# Design review: a nanobody against a MoaD/ThiS family protein

The site on this MoaD/ThiS family protein posed a mixed chemical problem. Hydrophobic side chains from helices, a strand and loops lay beside positively charged arginines and exposed backbone near the C-terminus. A nanobody had to cover the nonpolar surface without leaving those polar groups buried and unpaired.

Target sequence: MSVTVRIPTILRTYTGGKAEVSADGANLGEVISDLEKNHTGIAARVLDDQGKLRRFVNVYVNDDDVRFEQGLQTATPDGAGVSIIPAVAGG

Starting nanobody sequence: QVQLVESGGGLAQAGGSLRLSCAASGRTFSDYAVAWFRQPPGKEREFVAAGYWDGTPTYYADSVKGRFTISRDNAKNTVYLQMNSLKPEDTAVYYCAAGEDIGITIPEAVDYWGQGTQVTVSS

Co-folded model of the target and the binder:
Amino acid sequence: MSVTVRIPTILRTYTGGKAEVSADGANLGEVISDLEKNHTGIAARVLDDQGKLRRFVNVYVNDDDVRFEQGLQTATPDGAGVSIIPAVAGG
Amino acid sequence: QVQLVESGGGLAQAGGSLRLSCAASGRTFSDYAVAWFRQPPGKEREFVAAGYWDGTPTYYADSVKGRFTISRDNAKNTVYLQMNSLKPEDTAVYYCAAGEDIGITIPEAVDYWGQGTQVTVSS
């Protein structure tokens, strides 16, 4: 499946400054692995050393928070939007 | 395990400058996002500045933007906070913070805290 991934500003050093990139995968975990192939180093900023989503990195698939779906196994159908949104301090 | 040690705090006059240093032992800062927090008297710890892996991008609290600069020297395993145009309201204990999570601007995302260094700015 081909999806569009929205990249937060602090990760754009890995995408050559691009706010959106394409990635392939049937689920979020595969999408992140595909991102790493083309944007070396980005997976380590989203996943911890056990391969789990980092606690303060939120990911949405078509506006659904994957923590309330199937996490890294959340399906990414063709044309889905994936948003990586780090938690930051308010104000 | 990482230990962080702040130095460079002290007494300054309003309008003056101080440079804080944070030295790490154990592992290099190249794997971490780094931040400075401060705790004013009687208040909760608040975010000041953050810098990422190669020193960019940087983020600043609005109250210090344009006056404070975070930097790092990964070869020396040291992070700095240059504080210019100091104001009495900058009086606080300043803490160095490091973590692998990109949410380092919130205290709960911090993996390692320094012991703190007191900064006092008199009018």

All structures and effects on binding described here were computed, not measured. Residues are numbered sequentially along each chain, not by an antibody scheme.

At the start, the binder's CDR2 loop lay against target I10 and R45. Its CDR3 loop reached target I10, L11, R54, F56, V57 and the tail from P86 to A89. Each trial was built on, and compared with, the best design up to that point, called the template.

## The CDR loops around target R45, F56 and I10

Trial 1 made W53Y+A109Y in the binder, where W53 had rested against target R45 and A109 against target F56. The prediction was impaired binding, and the template stayed. The variant could not be placed reliably on the target, so neither the smaller ring at 53 nor the added bulk at 109 could be singled out.

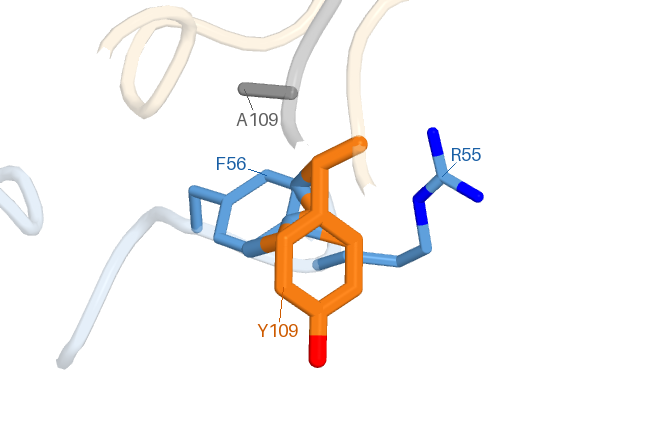
A109Y beside target R55 and F56, with the old side chain in gray, the new one in orange and target residues in blue. Dashes in these pictures mark polar contacts in a single prediction; the description keeps to bonds found in a majority of the models.

Trial 2 tested D101T+A109P. Binder D101 had touched target R54 and F56 and hydrogen-bonded to the F56 backbone, while A109 also touched F56. The pair was expected to weaken the complex and was dropped. No dependable binding arrangement emerged. Losing the carboxylate or constraining CDR3 with proline could each have contributed.

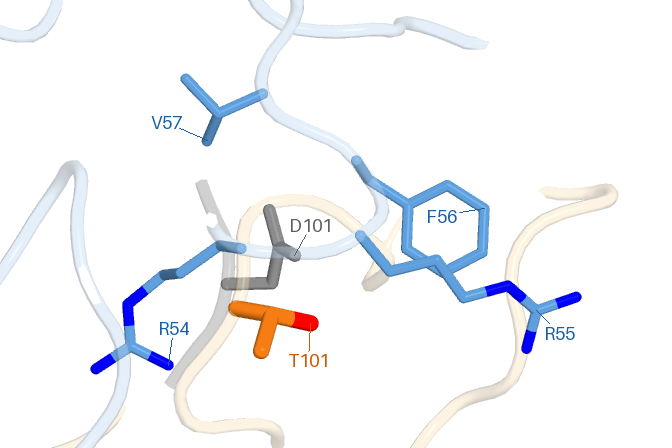
D101T near target R54, R55, F56 and V57, with the variant laid onto the earlier design's pose.

Trial 3 made Y52L, replacing a CDR2 ring that lay against target I10. The modelled variant bound less favorably than the template and was set aside. Its position on the target was uncertain. Leucine may have occupied the space without reproducing the fit of the flat ring.

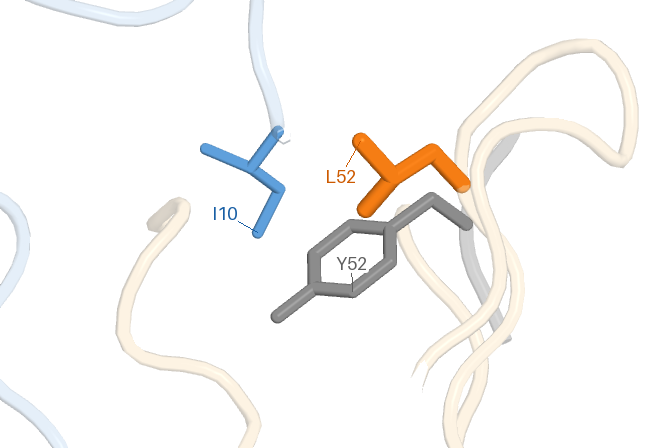
Y52L next to target I10.

Trial 4 combined A33I+T56K, in CDR1 and CDR2, at positions that had no steady contact with the target. The result was a predicted stronger binder, which became the template. Neither new side chain settled against the target, but binder W53 gained contact with target Y14 while binder Y59 left target I10. The benefit was probably indirect, perhaps a shift in CDR2, and could not be assigned to either mutation.

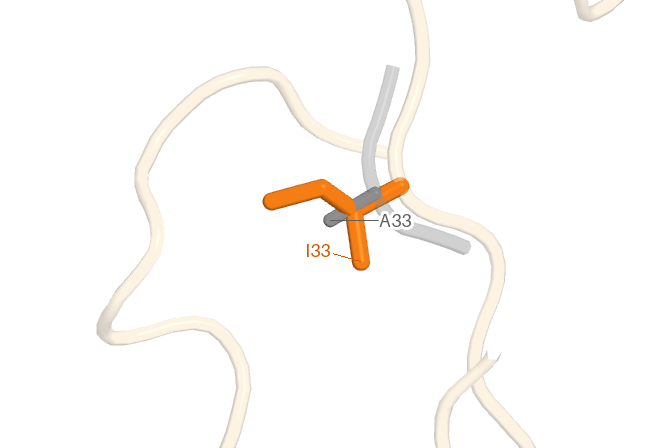
A33I, with no target residue close enough to be drawn.

## The target's tail and the helical face at T9 and I10

Trial 5 made I106G. This CDR3 isoleucine had lain against target F56, A87, V88 and A89. Removing its side chain was predicted to make binding much weaker, so the template was kept. The variant had no well-defined placement. The likely reason was the loss of a hydrophobic bridge between F56 and the tail, along with the extra flexibility of glycine.

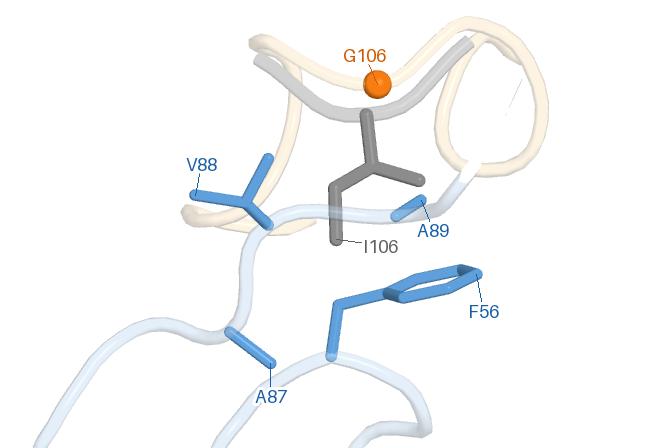
I106G among target F56, A87, V88 and A89.

Trial 6 considered P57W, at a CDR2 proline that touched target I10. Computed binding improved greatly, and the variant became the template. W57 covered target T9 and I10 and hydrogen-bonded to T9, suggesting that the indole suited this spot by offering both a broad nonpolar face and an NH donor.

The surrounding contacts also shifted. Binder Y52 gained a hydrogen bond to the target I10 backbone, and the backbones of binder D31 and E100 bonded to target R45. Binder W53 left target Y14 and R45, and binder D101 lost a bond to the target R55 backbone.

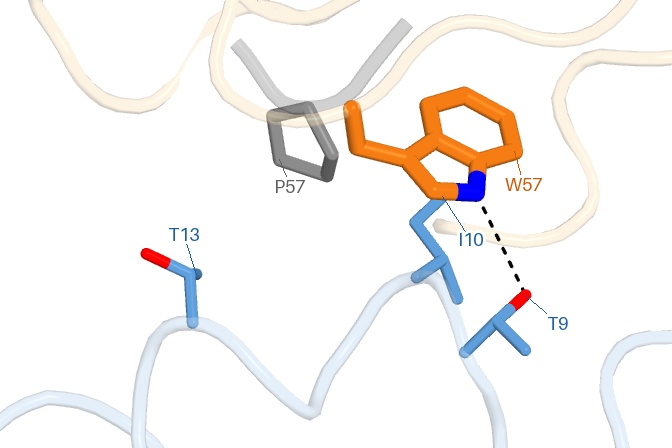
P57W beside target T9, I10 and T13.

Trial 7 tested W57I+I106G, altering the binder's contact with target T9 and I10 and its contact with F56 and the tail. The prediction showed severely impaired binding, and neither mutation was kept. No trustworthy arrangement was found. I106G had already been damaging alone, so the cost of W57I remained unknown.

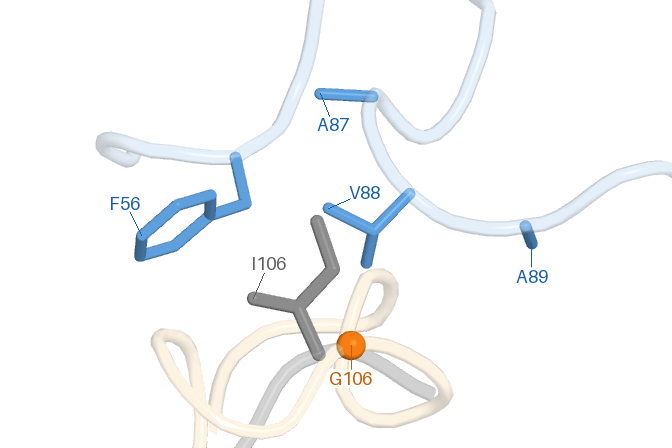
I106G with target F56, A87, V88 and A89.

Trial 8 made Y52Q. The tyrosine by then touched target I10 and R45 and hydrogen-bonded to the I10 backbone. The mutation was expected to weaken the complex sharply and was discarded. Q52 bonded to target Y14 instead. Binder W57 moved from target T9 to T13, and the backbone of binder K56 bonded to T13. The new polar contacts apparently did not repay the loss of the ring's contacts and of W57's hold on T9.

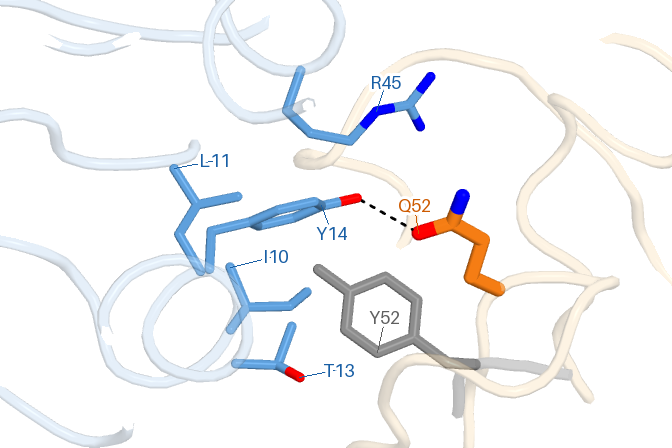
Y52Q among target I10, L11, T13, Y14 and R45.

Trial 9 combined I102L+I106G. Binder I102 had nestled among target I10, L11, R45, V57 and P86, while I106 spanned F56 and the tail. The modelled variant bound far less favorably, leaving the template in place. L102 kept the same partners, whereas G106 made no steady contact. Binder D101 regained its bond to the target R55 backbone, but the bonds from binder W57 to T9 and binder E100 to R45 disappeared. Given trial 5, the glycine was the likelier cause.

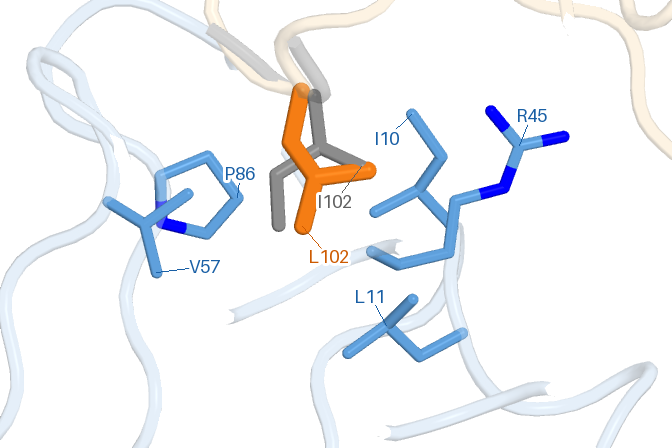
I102L surrounded by target I10, L11, R45, V57 and P86.

Trial 10 made W57I+A109F, replacing the indole on target T9 and I10 and the methyl group against target F56. The binder came out much weaker in the prediction, and the pair was dropped. Its placement was unresolved. Isoleucine could not supply the indole's hydrogen bond and phenylalanine may have crowded F56, but the two effects were not separable.

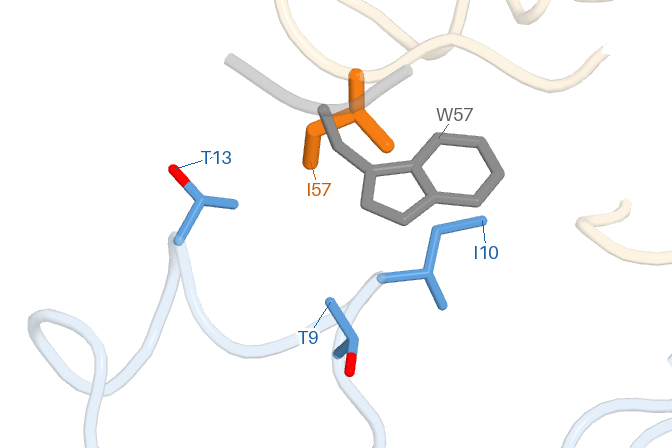
W57I beside target T9, I10 and T13.

Trial 11 made Y52G, removing the side chain that touched target I10 and R45 and bonded to the I10 backbone. This was predicted to make binding tighter, and the variant became the template. G52 had no steady target contact, but binder I33 now reached target I10, and binder W53 reached I10 and L11. Target R45 lost its bonds to the backbones of binder D31 and E100 and its contact with binder I102.

Glycine probably made room for its hydrophobic neighbors to close onto the helix. Leucine and glutamine would have given up the tyrosine's fit without clearing that space, although leucine was tested before I33 and W57 were present.

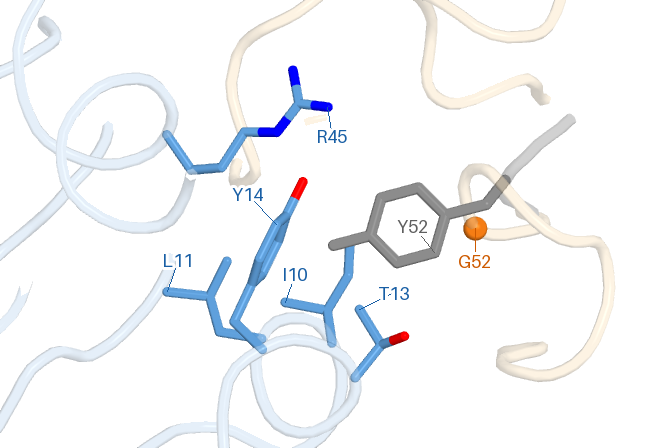
Y52G with target I10, L11, T13, Y14 and R45.

## The polar contacts and the surface around target F56

Trial 12 tested D54N+E100D. Binder D54 had hydrogen-bonded to target T13, and binder E100 formed a salt bridge with target R54. Computed binding worsened, so the template stood. D100 kept the salt bridge, but N54 only grazed T13, and binder D101 lost its bond to the target R55 backbone. The neutral amide may have been a poorer partner for T13, or the shorter acid may have tugged CDR3 out of position.

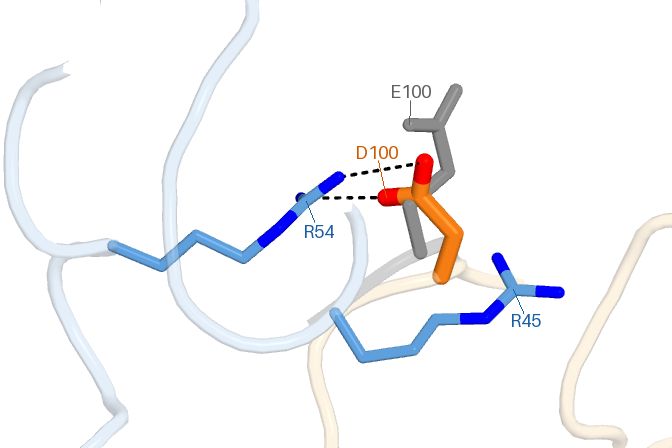
E100D near target R45 and R54.

Trial 13 made A109Y alone, at the binder alanine that touched target F56. The prediction was greatly impaired binding, and the mutation was not kept. The variant found no reliable seat on the target. This suggested little room for a ring beside F56, consistent with the paired trials that put tyrosine or phenylalanine here.

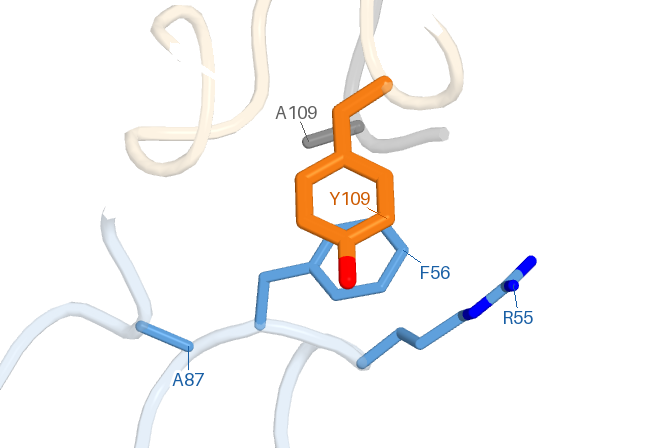
A109Y beside target R55, F56 and A87.

Trial 14 combined D101E+G103D. Binder D101 had bonded to the backbone of target R55 and F56 and rested against F56, while G103 only brushed target F56, P86 and A87. The pair was expected to weaken the complex greatly and was dropped.

E101 still touched F56 and gained a salt bridge with target R54, but lost the backbone bonds. D103 touched target P86 and V88 and bonded to the backbone of V88 and A89. Meanwhile binder I106 lost A87 and A89, and binder E108 lost F56. The new polar contacts seemed to come at the expense of CDR3's close fit, though neither mutation was isolated.

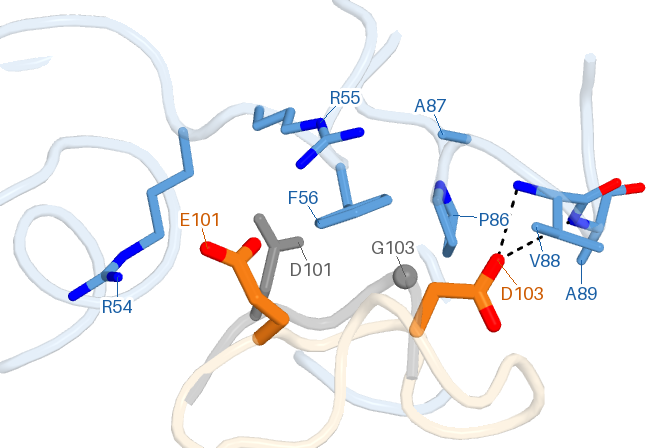
D101E+G103D with target R54, R55, F56 and P86 through A89.

Trial 15 made D101Y+I106Y, replacing the binder's partner for the target R55 and F56 backbone and its bridge from F56 to the tail. The modelled variant bound far less favorably than the template, which was retained. No credible arrangement emerged. The loss of the carboxylate and the bulk of two rings near F56 were both plausible causes.

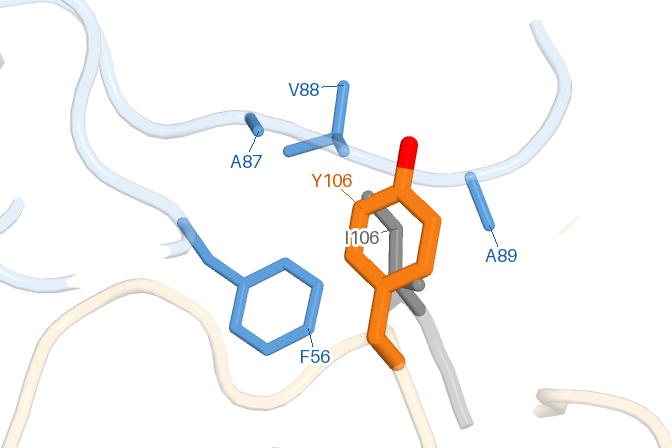
I106Y among target F56, A87, V88 and A89.

## The hydrophobic patch at target I10 and L11 and its CDR3 neighbors

Trial 16 tested W53H+I106Y. Binder W53 had covered target I10, L11, Y14 and R45, and I106 lay against F56 and the tail. The outcome was a much weaker predicted binder, and the template was unchanged. H53 kept Y14 and R45 but lost I10 and L11. Y106 kept the isoleucine's partners and added a bond to the target V88 backbone, while the backbone of binder D31 bonded to R45. The contacts pointed to the smaller, more polar histidine, without clearing the tyrosine.

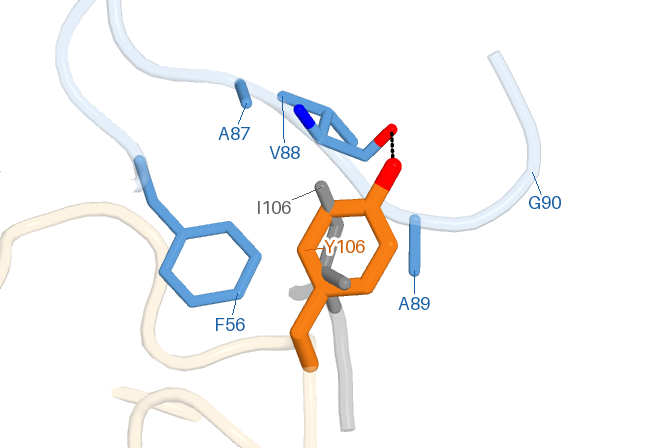
I106Y with target F56 and A87 through G90.

Trial 17 made W53Y+T105W, changing the same tryptophan and a CDR3 threonine that hydrogen-bonded to the target A89 backbone. The pair was predicted to make binding much weaker and was discarded. Like histidine, Y53 touched target Y14 and R45 but missed I10 and L11. W105 lay against target P86 and V88 and bonded to the A87 backbone instead, and binder D31 gained a salt bridge with R45. The recurring loss suggested that a single ring at 53 could not span the patch, though W105 may also have cost something.

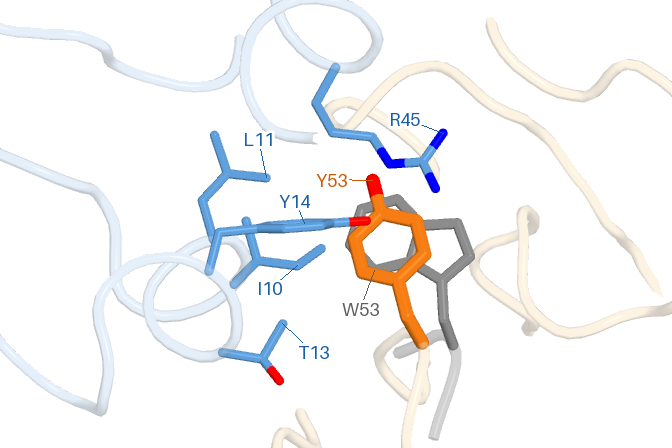
W53Y beside target I10, L11, T13, Y14 and R45.

Trial 18 considered E100Q+I102L. Binder E100 had formed the salt bridge with target R54, and I102 sat among target I10, L11, V57 and P86. Computed binding improved, and the variant became the template. Q100 only skimmed target R45 and R54, while L102 kept the isoleucine's partners. The contacts did not explain the gain or show which mutation supplied it, but the salt bridge appeared dispensable in this combination.

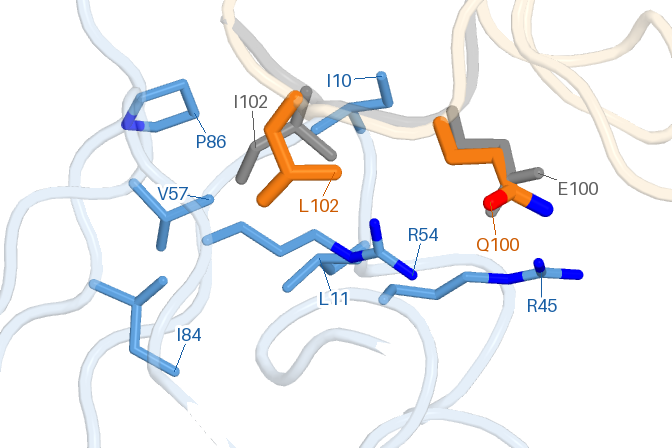
E100Q+I102L with target I10, L11, R45, R54, V57, I84 and P86.

## The assembled interface

The best design was the variant from trial 18, carrying A33I+Y52G+T56K+P57W+E100Q+I102L. It was predicted to bind far better than the starting nanobody, with a confidently modelled interface.

Final nanobody sequence: QVQLVESGGGLAQAGGSLRLSCAASGRTFSDYIVAWFRQPPGKEREFVAAGGWDGKWTYYADSVKGRFTISRDNAKNTVYLQMNSLKPEDTAVYYCAAGQDLGITIPEAVDYWGQGTQVTVSS

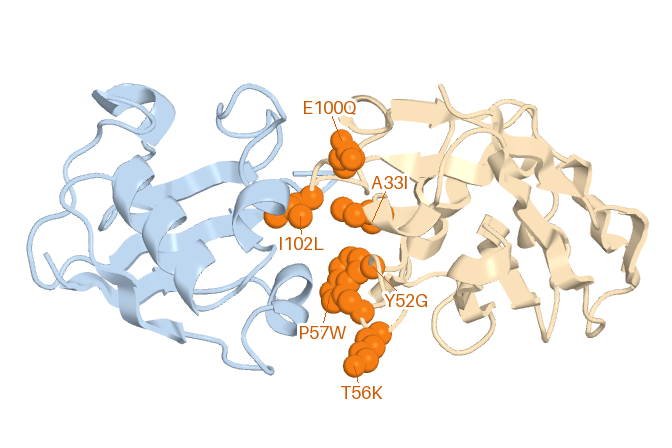
The whole final complex, with the target in pale blue, the binder in pale orange and side chains that differ from the start as orange spheres.

## What the target wants from a binder

The predictions favored broad hydrophobic cover of target I10 and its neighbors. That meant tryptophan at binder 57 for target T9 and I10, tryptophan at 53 for I10, L11, Y14 and R45, and a branched aliphatic residue at 102 for I10, L11, V57 and P86. With isoleucine at binder 33, glycine at 52 was preferred, probably because it let these side chains close in.

Around target F56 and the tail, the predictions favored isoleucine at binder 106 and a small alanine at 109. The preferred designs also kept binder D101 bonded to the target R55 and F56 backbone, T105 to the A89 backbone and D54 to T13, although these were only ever changed in pairs with other mutations.

The changes to avoid, on these predictions, were glycine at 106, an aromatic ring at 109, leucine or glutamine at 52 and, less certainly, smaller rings at 53. Added salt bridges to the target's arginines did not rescue variants that had lost hydrophobic cover or backbone hydrogen bonds.